Side-chain replacements in a minibinder against a prolyl 4-hydroxylase domain

The binder covers a stretch of the target's β-strands, along with neighbouring loops and helices. The target is a prolyl 4-hydroxylase alpha subunit Fe(2+) 2OG dioxygenase domain-containing protein. All structures and binding effects described here come from computation rather than measurement.

Target sequence: MIYVTDNFLPEQDFKKLQDYCYSNDFKIHDTGEKEFLVLPTPKELLPQLKQQGLEISLSFIRKAHKDFDTDLRIHCDSIINGKQTVMASVLYINKAEGVTQNGTRFYNHKIYGPKLEADDPKIFDDLISNHSEIKENWEPTDKVYSKPNRLLVYDALKFHSKWPQVIEEGERMVLVTFYTDK

Starting binder, 71 residues: MKKLSVEEWIERIEEVVGELSEENIEKIEKALKELQESDDNLGRMVSFTKNGRSVLLFIYPDGFFQIAILQ

Three binder strands form most of the starting interface. The first two lie against the target's His29, Val38, Pro40 and Phe60, while the third meets its Leu46 and Leu58 and makes backbone hydrogen bonds to its Asn81. Each round alters the baseline, the best design so far.

Round 1. With K30A+S54P installed, the binder is predicted to bind better. On the second strand, Ser54 hydrogen-bonds to the target's His29, whereas Pro54 rests against target Thr31. The binder's Gln71 also gains a backbone hydrogen bond with target Ile79. Helical position 30 has no steady contact either way, so proline is the likelier cause, though it is not tested alone. Both replacements enter the baseline.

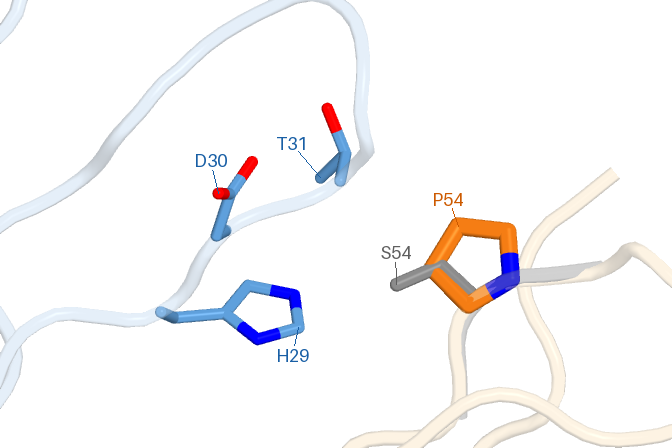
S54P beside target His29, Asp30 and Thr31, with the old side chain gray, the new one orange and target residues blue. Throughout, dashed lines are the polar contacts of just the one model drawn; the text follows the consensus of the predictions, so the two can differ.

Round 2. The next change is F58I+A68G, and the computed outcome is a decline. The binder's Phe58 spans target Val38, Pro40, Leu58 and Phe60, but the smaller isoleucine reaches only Pro40. Gly68, on the third strand, lacks the methyl group that meets target Leu58. The binder's Met45 shifts toward target Leu39 and Pro40, and the bond to Ile79 disappears. Thinner hydrophobic packing may explain the loss. The baseline stands.

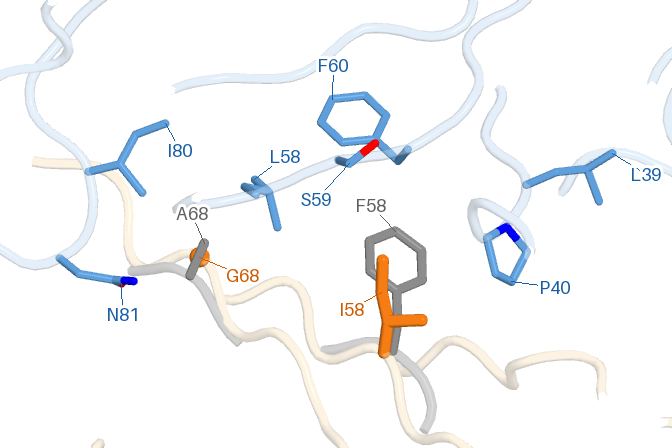
F58I and A68G near target Pro40, Leu58, Phe60 and Asn81.

Round 3. Once L56D+F64W is introduced, the binder is predicted to bind far more loosely, with no reliable docked arrangement. In the baseline, Leu56 lies against target His29 and Phe60, and Phe64 against target Lys43 and Leu46. Burying aspartate's charge could be costly, and tryptophan could crowd its site, but the effects cannot be separated. Neither is kept.

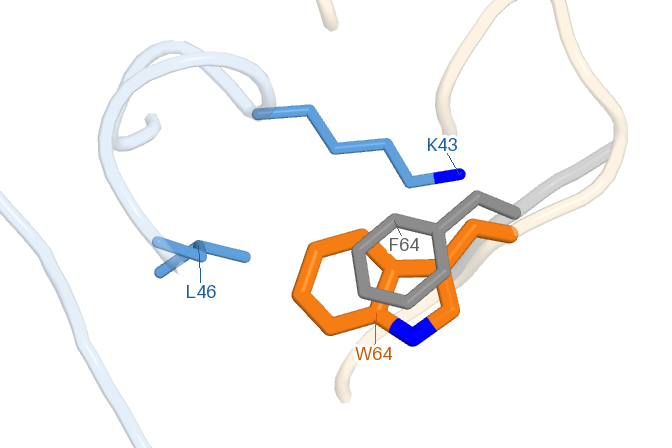
F64W with target Lys43 and Leu46.

Round 4. R44K+P54F likely makes the binder looser than the baseline. Position 44, on the first strand, only grazes target Pro40 with either basic side chain. Phe54 keeps the contact with target Thr31 and adds Asp30, but the binder's Gln71 loses its bond to target Ile79. Proline's backbone restraint may be worth more than a larger contact surface. The pair is dropped.

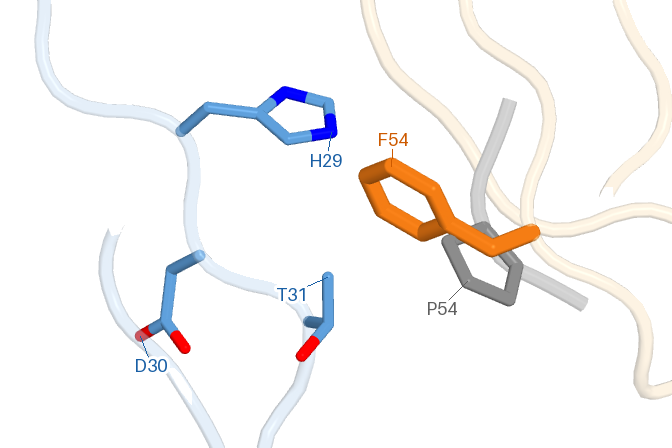
P54F beside target His29, Asp30 and Thr31.

Round 5. Given V55Y+A68G, the model expects improved binding. Tyr55, like valine, hardly reaches target His29, and Gly68 again gives up packing against target Leu58. The gain appears elsewhere: the binder's Leu70 settles against target His29 and Phe36 and hydrogen-bonds to His29 through its backbone, while its Ile69 releases target Asn81. The binder's tail seems to reseat, so A68G can belong to a better design despite round 2. Both replacements are carried forward.

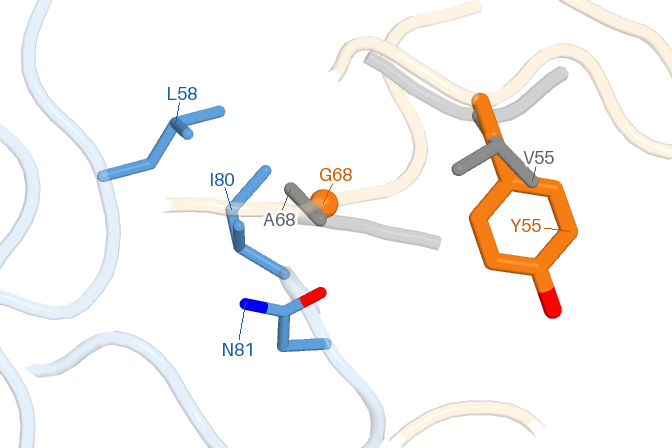
A68G and V55Y, with target Leu58, Ile80 and Asn81.

Round 6. With K3N+L42Y+F64D installed, the binder is predicted to be about equivalent. Position 3 makes no steady contact, and loop residue Tyr42 meets target Tyr20 as leucine does. Asp64 gives up target Leu46 but forms a salt bridge with target Lys43, against which the binder's Asp62 no longer packs. Charge pairing may offset the lost hydrophobic contact. The baseline is unchanged.

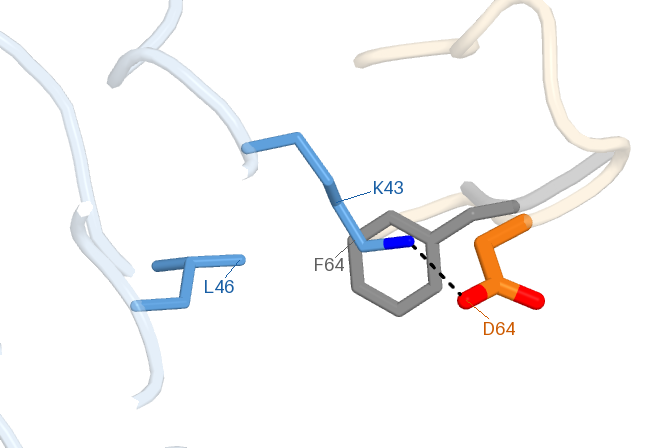
F64D with target Lys43 and Leu46.

Round 7. The binder receives Y55V+Q66M, and the computed outcome is essentially no change. On the third strand, Gln66 hydrogen-bonds to the backbone of target Ser59; methionine instead makes nonpolar contact with target Leu46, Leu58 and Ser59. With Val55 restored, the binder's Leu70 leaves target His29 and Phe36, and its Ile69 regains target Asn81. This reversal suggests that position 55 influences the tail indirectly. Neither replacement is retained.

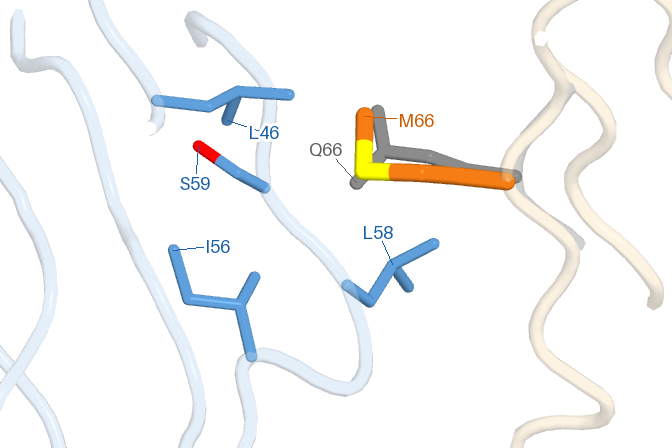
Q66M among target Leu46, Ile56, Leu58 and Ser59.

Round 8. Once Y55F+L56K+L70V is in place, predicted binding is much looser. Phe55 stays marginal to the interface. Lys56 keeps leucine's contacts, adds target Val38 and hydrogen-bonds to target His29, but brings a charge into largely nonpolar surroundings. The shorter Val70 holds target Phe60 and loses His29 and Phe36. Either change could outweigh a new salt bridge between binder Arg53 and target Asp125. The baseline stays.

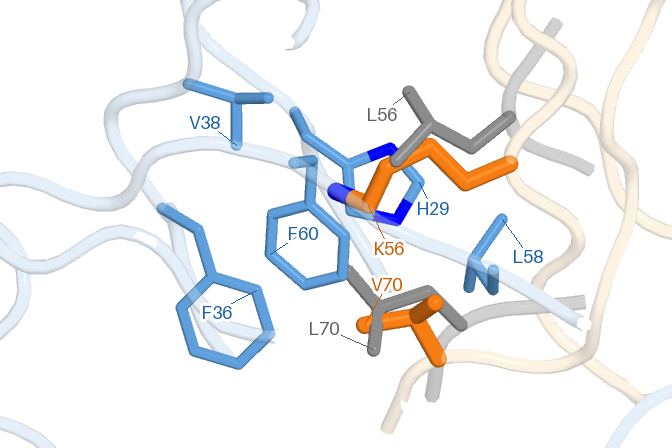
L56K and L70V near target His29, Phe36, Val38 and Phe60.

Round 9. F58V+Q66L likely leaves the binder neither tighter nor looser. Val58 retains only target Pro40, while Leu66 exchanges the Ser59 hydrogen bond for contact with target Ile56 and Leu58. The binder's Met45 moves from target Lys27 onto Val38, Leu39 and Pro40. These neighbours may be covering for the missing aromatic ring. The variant is set aside.

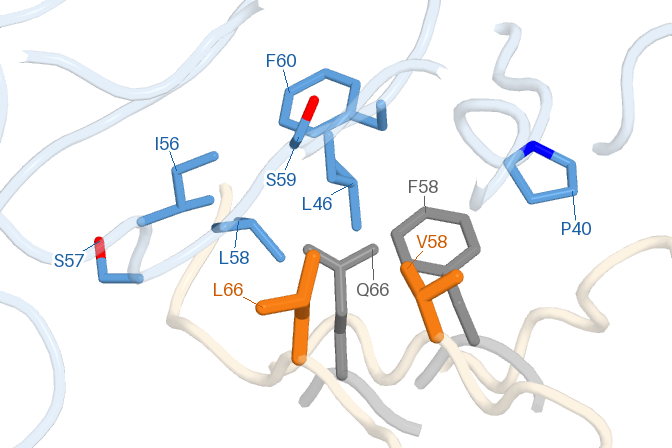
F58V and Q66L near target Pro40, Ile56, Leu58 and Ser59.

Round 10. Given P54G+F58Y+I69M, the model expects greatly diminished binding and cannot place the binder with confidence. Glycine removes the ring that meets target Thr31 and frees the backbone. Tyrosine adds a hydroxyl where Phe58 sits among nonpolar target residues. Met69 replaces a side chain that only skims target Ile80 and Asn81. Flexibility and an unsatisfied hydroxyl are both plausible costs, and nothing is kept.

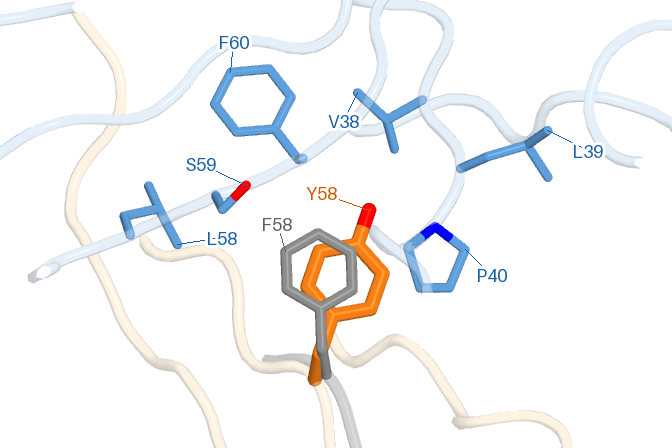
F58Y near target Val38, Pro40, Leu58 and Phe60.

Round 11. With S38A+M45I+F58I installed, the binder is predicted to be superior. Helical position 38 has no steady contact before or after. Ile58 again reaches only target Pro40, but Ile45 keeps methionine's contact with target Lys27 and adds Val38, Leu39 and Pro40. The binder's Ser47 gains a hydrogen bond to the backbone of target Asp30. Isoleucine suits strands, and at 45 it may fill space vacated at 58, though no replacement is isolated. All three join the baseline.

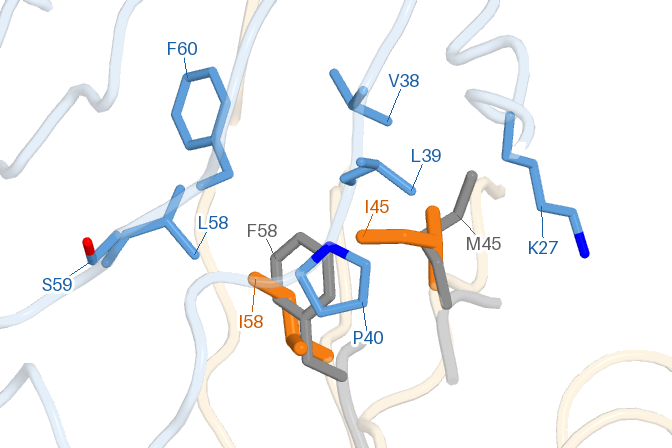
F58I and M45I near target Lys27, Val38, Leu39 and Pro40.

Round 12. The change is R44K+Q66L, and the computed outcome is a steep decline. Lys44 remains peripheral to target Pro40. Leu66 loses glutamine's contact with target Leu58 and its Ser59 hydrogen bond, bonding instead to target Asn81 through its backbone. The binder's Ser47 also releases target Asp30. Q66L is tolerated in round 9, so the altered baseline or R44K, also present in round 4, may matter. Both are discarded.

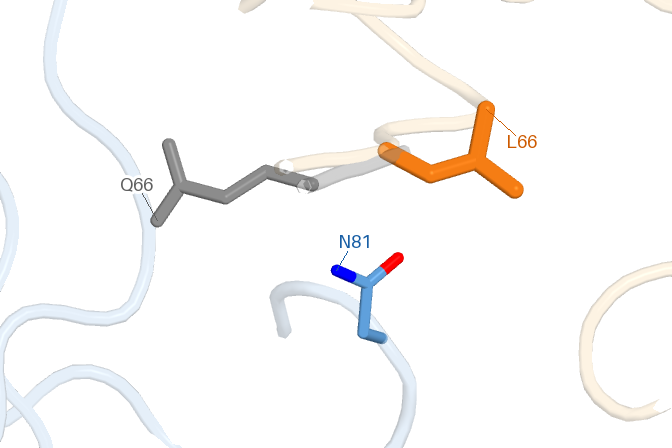
Q66L with target Asn81, the old binder laid onto the new pose.

Round 13. Once Y55L+I67V+L70N is modelled, the binder binds far more loosely. Leu55 scarcely meets target His29, and Val67 preserves the backbone bond to target Asn81. Asn70, however, has no steady contact where leucine engages target His29, Phe36 and Phe60. A small polar amide probably suits this aromatic patch poorly. The baseline holds.

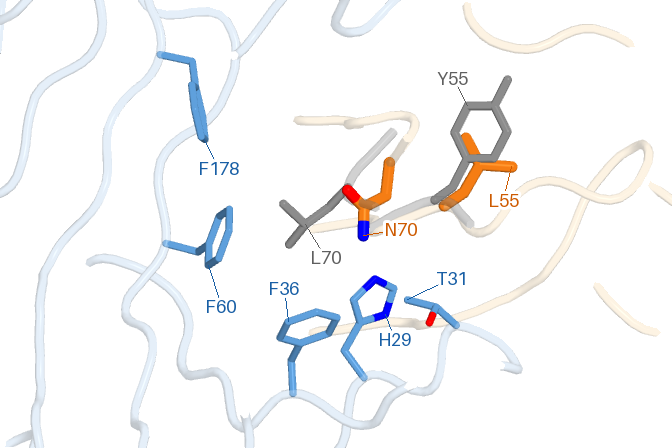
L70N and Y55L, with target His29, Thr31, Phe36 and Phe60.

Round 14. V16A+I69V likely leaves binding much as it is. Val16, in the first helix, brushes target Asn81, and alanine loses that touch. Position 69 only skims target Ser78, Ile79 and Ile80 with either side chain. Trimming such marginal contacts appears to cost little, and the baseline is retained.

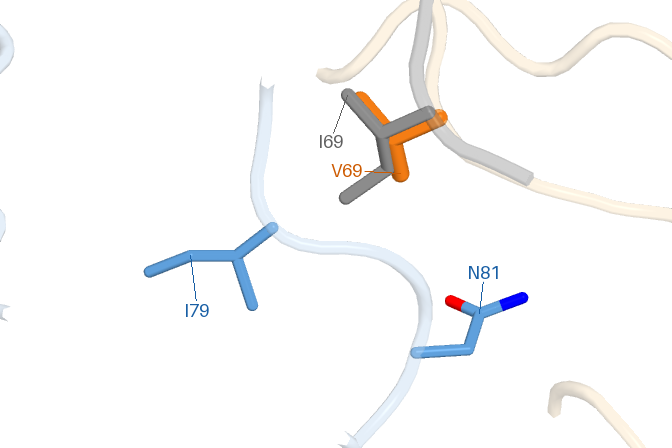
I69V beside target Ile79 and Asn81.

Round 15. Given S47Y+L56V+G68P, the model expects sharply diminished binding and finds no dependable complex. Tyrosine puts bulk where the small Ser47 hydrogen-bonds to target His29 and Asp30. Valine shortens the side chain facing target His29 and Phe60. Pro68 removes a backbone hydrogen-bond donor and may distort the third strand. Any of these could be responsible, and none is kept.

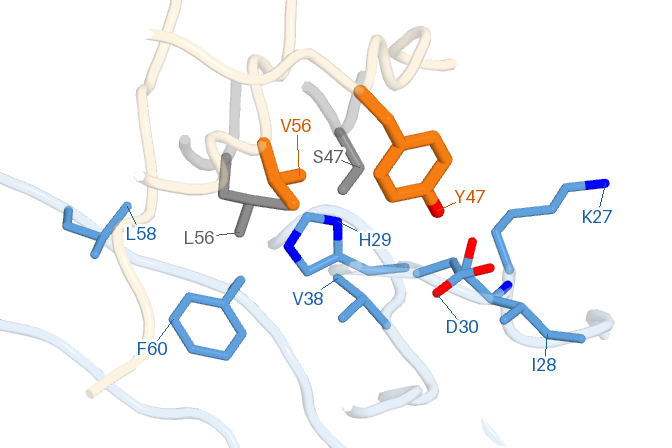
S47Y and L56V near target His29, Asp30, Val38 and Phe60.

Round 16. With S47D+I69K+L70Q installed, the binder is predicted to be far inferior. Asp47 preserves serine's contacts, although its charge lies near target Asp30, and Lys69 stays peripheral. Gln70 only grazes target His29, Thr31 and Phe60, losing Phe36 and the backbone bond to His29. As in rounds 8 and 13, losing Leu70 accompanies a large drop, though never as the sole change. The baseline stands.

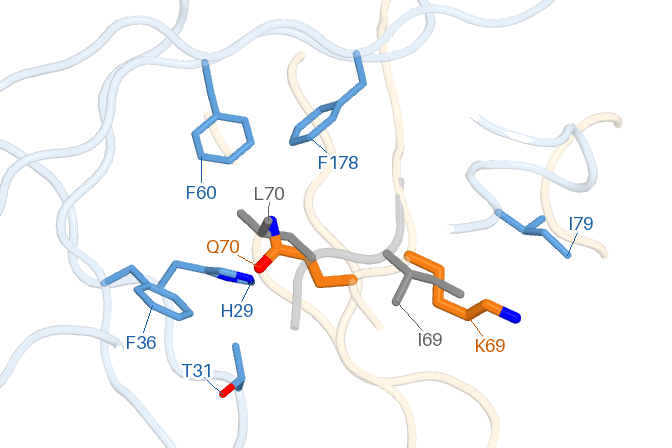
L70Q and I69K near target His29, Phe36, Phe60 and Ile79.

The best design is that of round 11, carrying K30A+S38A+M45I+S54P+V55Y+F58I+A68G. It is predicted to bind far better than the start, with a confidently modelled interface.

Final binder: MKKLSVEEWIERIEEVVGELSEENIEKIEAALKELQEADDNLGRIVSFTKNGRPYLLIIYPDGFFQIGILQ

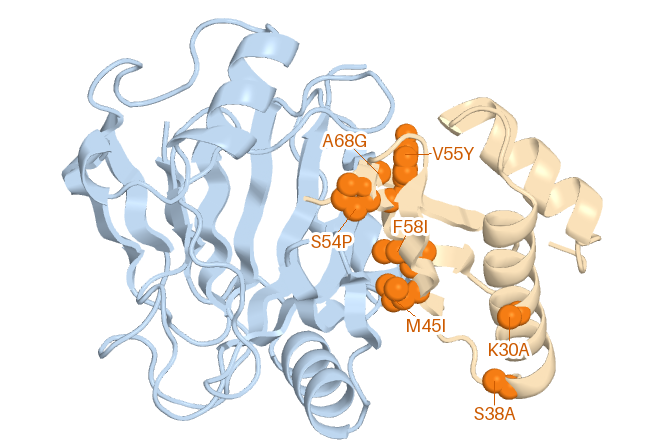
The final complex, with the target pale blue, the binder pale orange and side chains that differ from the start as orange spheres.

For this target, the predictions favor hydrophobic cover of its strands, supported by hydrogen bonds. Binder Leu56 and Leu70 serve the patch around target His29 and Phe60, and Ile45 paired with Ile58 covers the stretch from target Val38 to Pro40. A small polar Ser47 suits target His29 and Asp30, while Pro54 fits against Thr31 and Tyr55 with Gly68 appears to help seat the tail. Binder Gln66 and Ile67 hydrogen-bond to target Ser59 and Asn81, and binder Asp62 and Arg53 pair with target Lys43 and Asp125. Binder positions 3, 16, 42 and 64 tolerate some variation.

The predictions disfavor charged or shorter side chains at binder position 56, shorter or polar ones at 70, and the loss of Pro54. Tyrosine at 47 or 58, lysine at 44 and proline at 68 also appear only in poorer designs. Because every round combines replacements, these preferences remain inferences.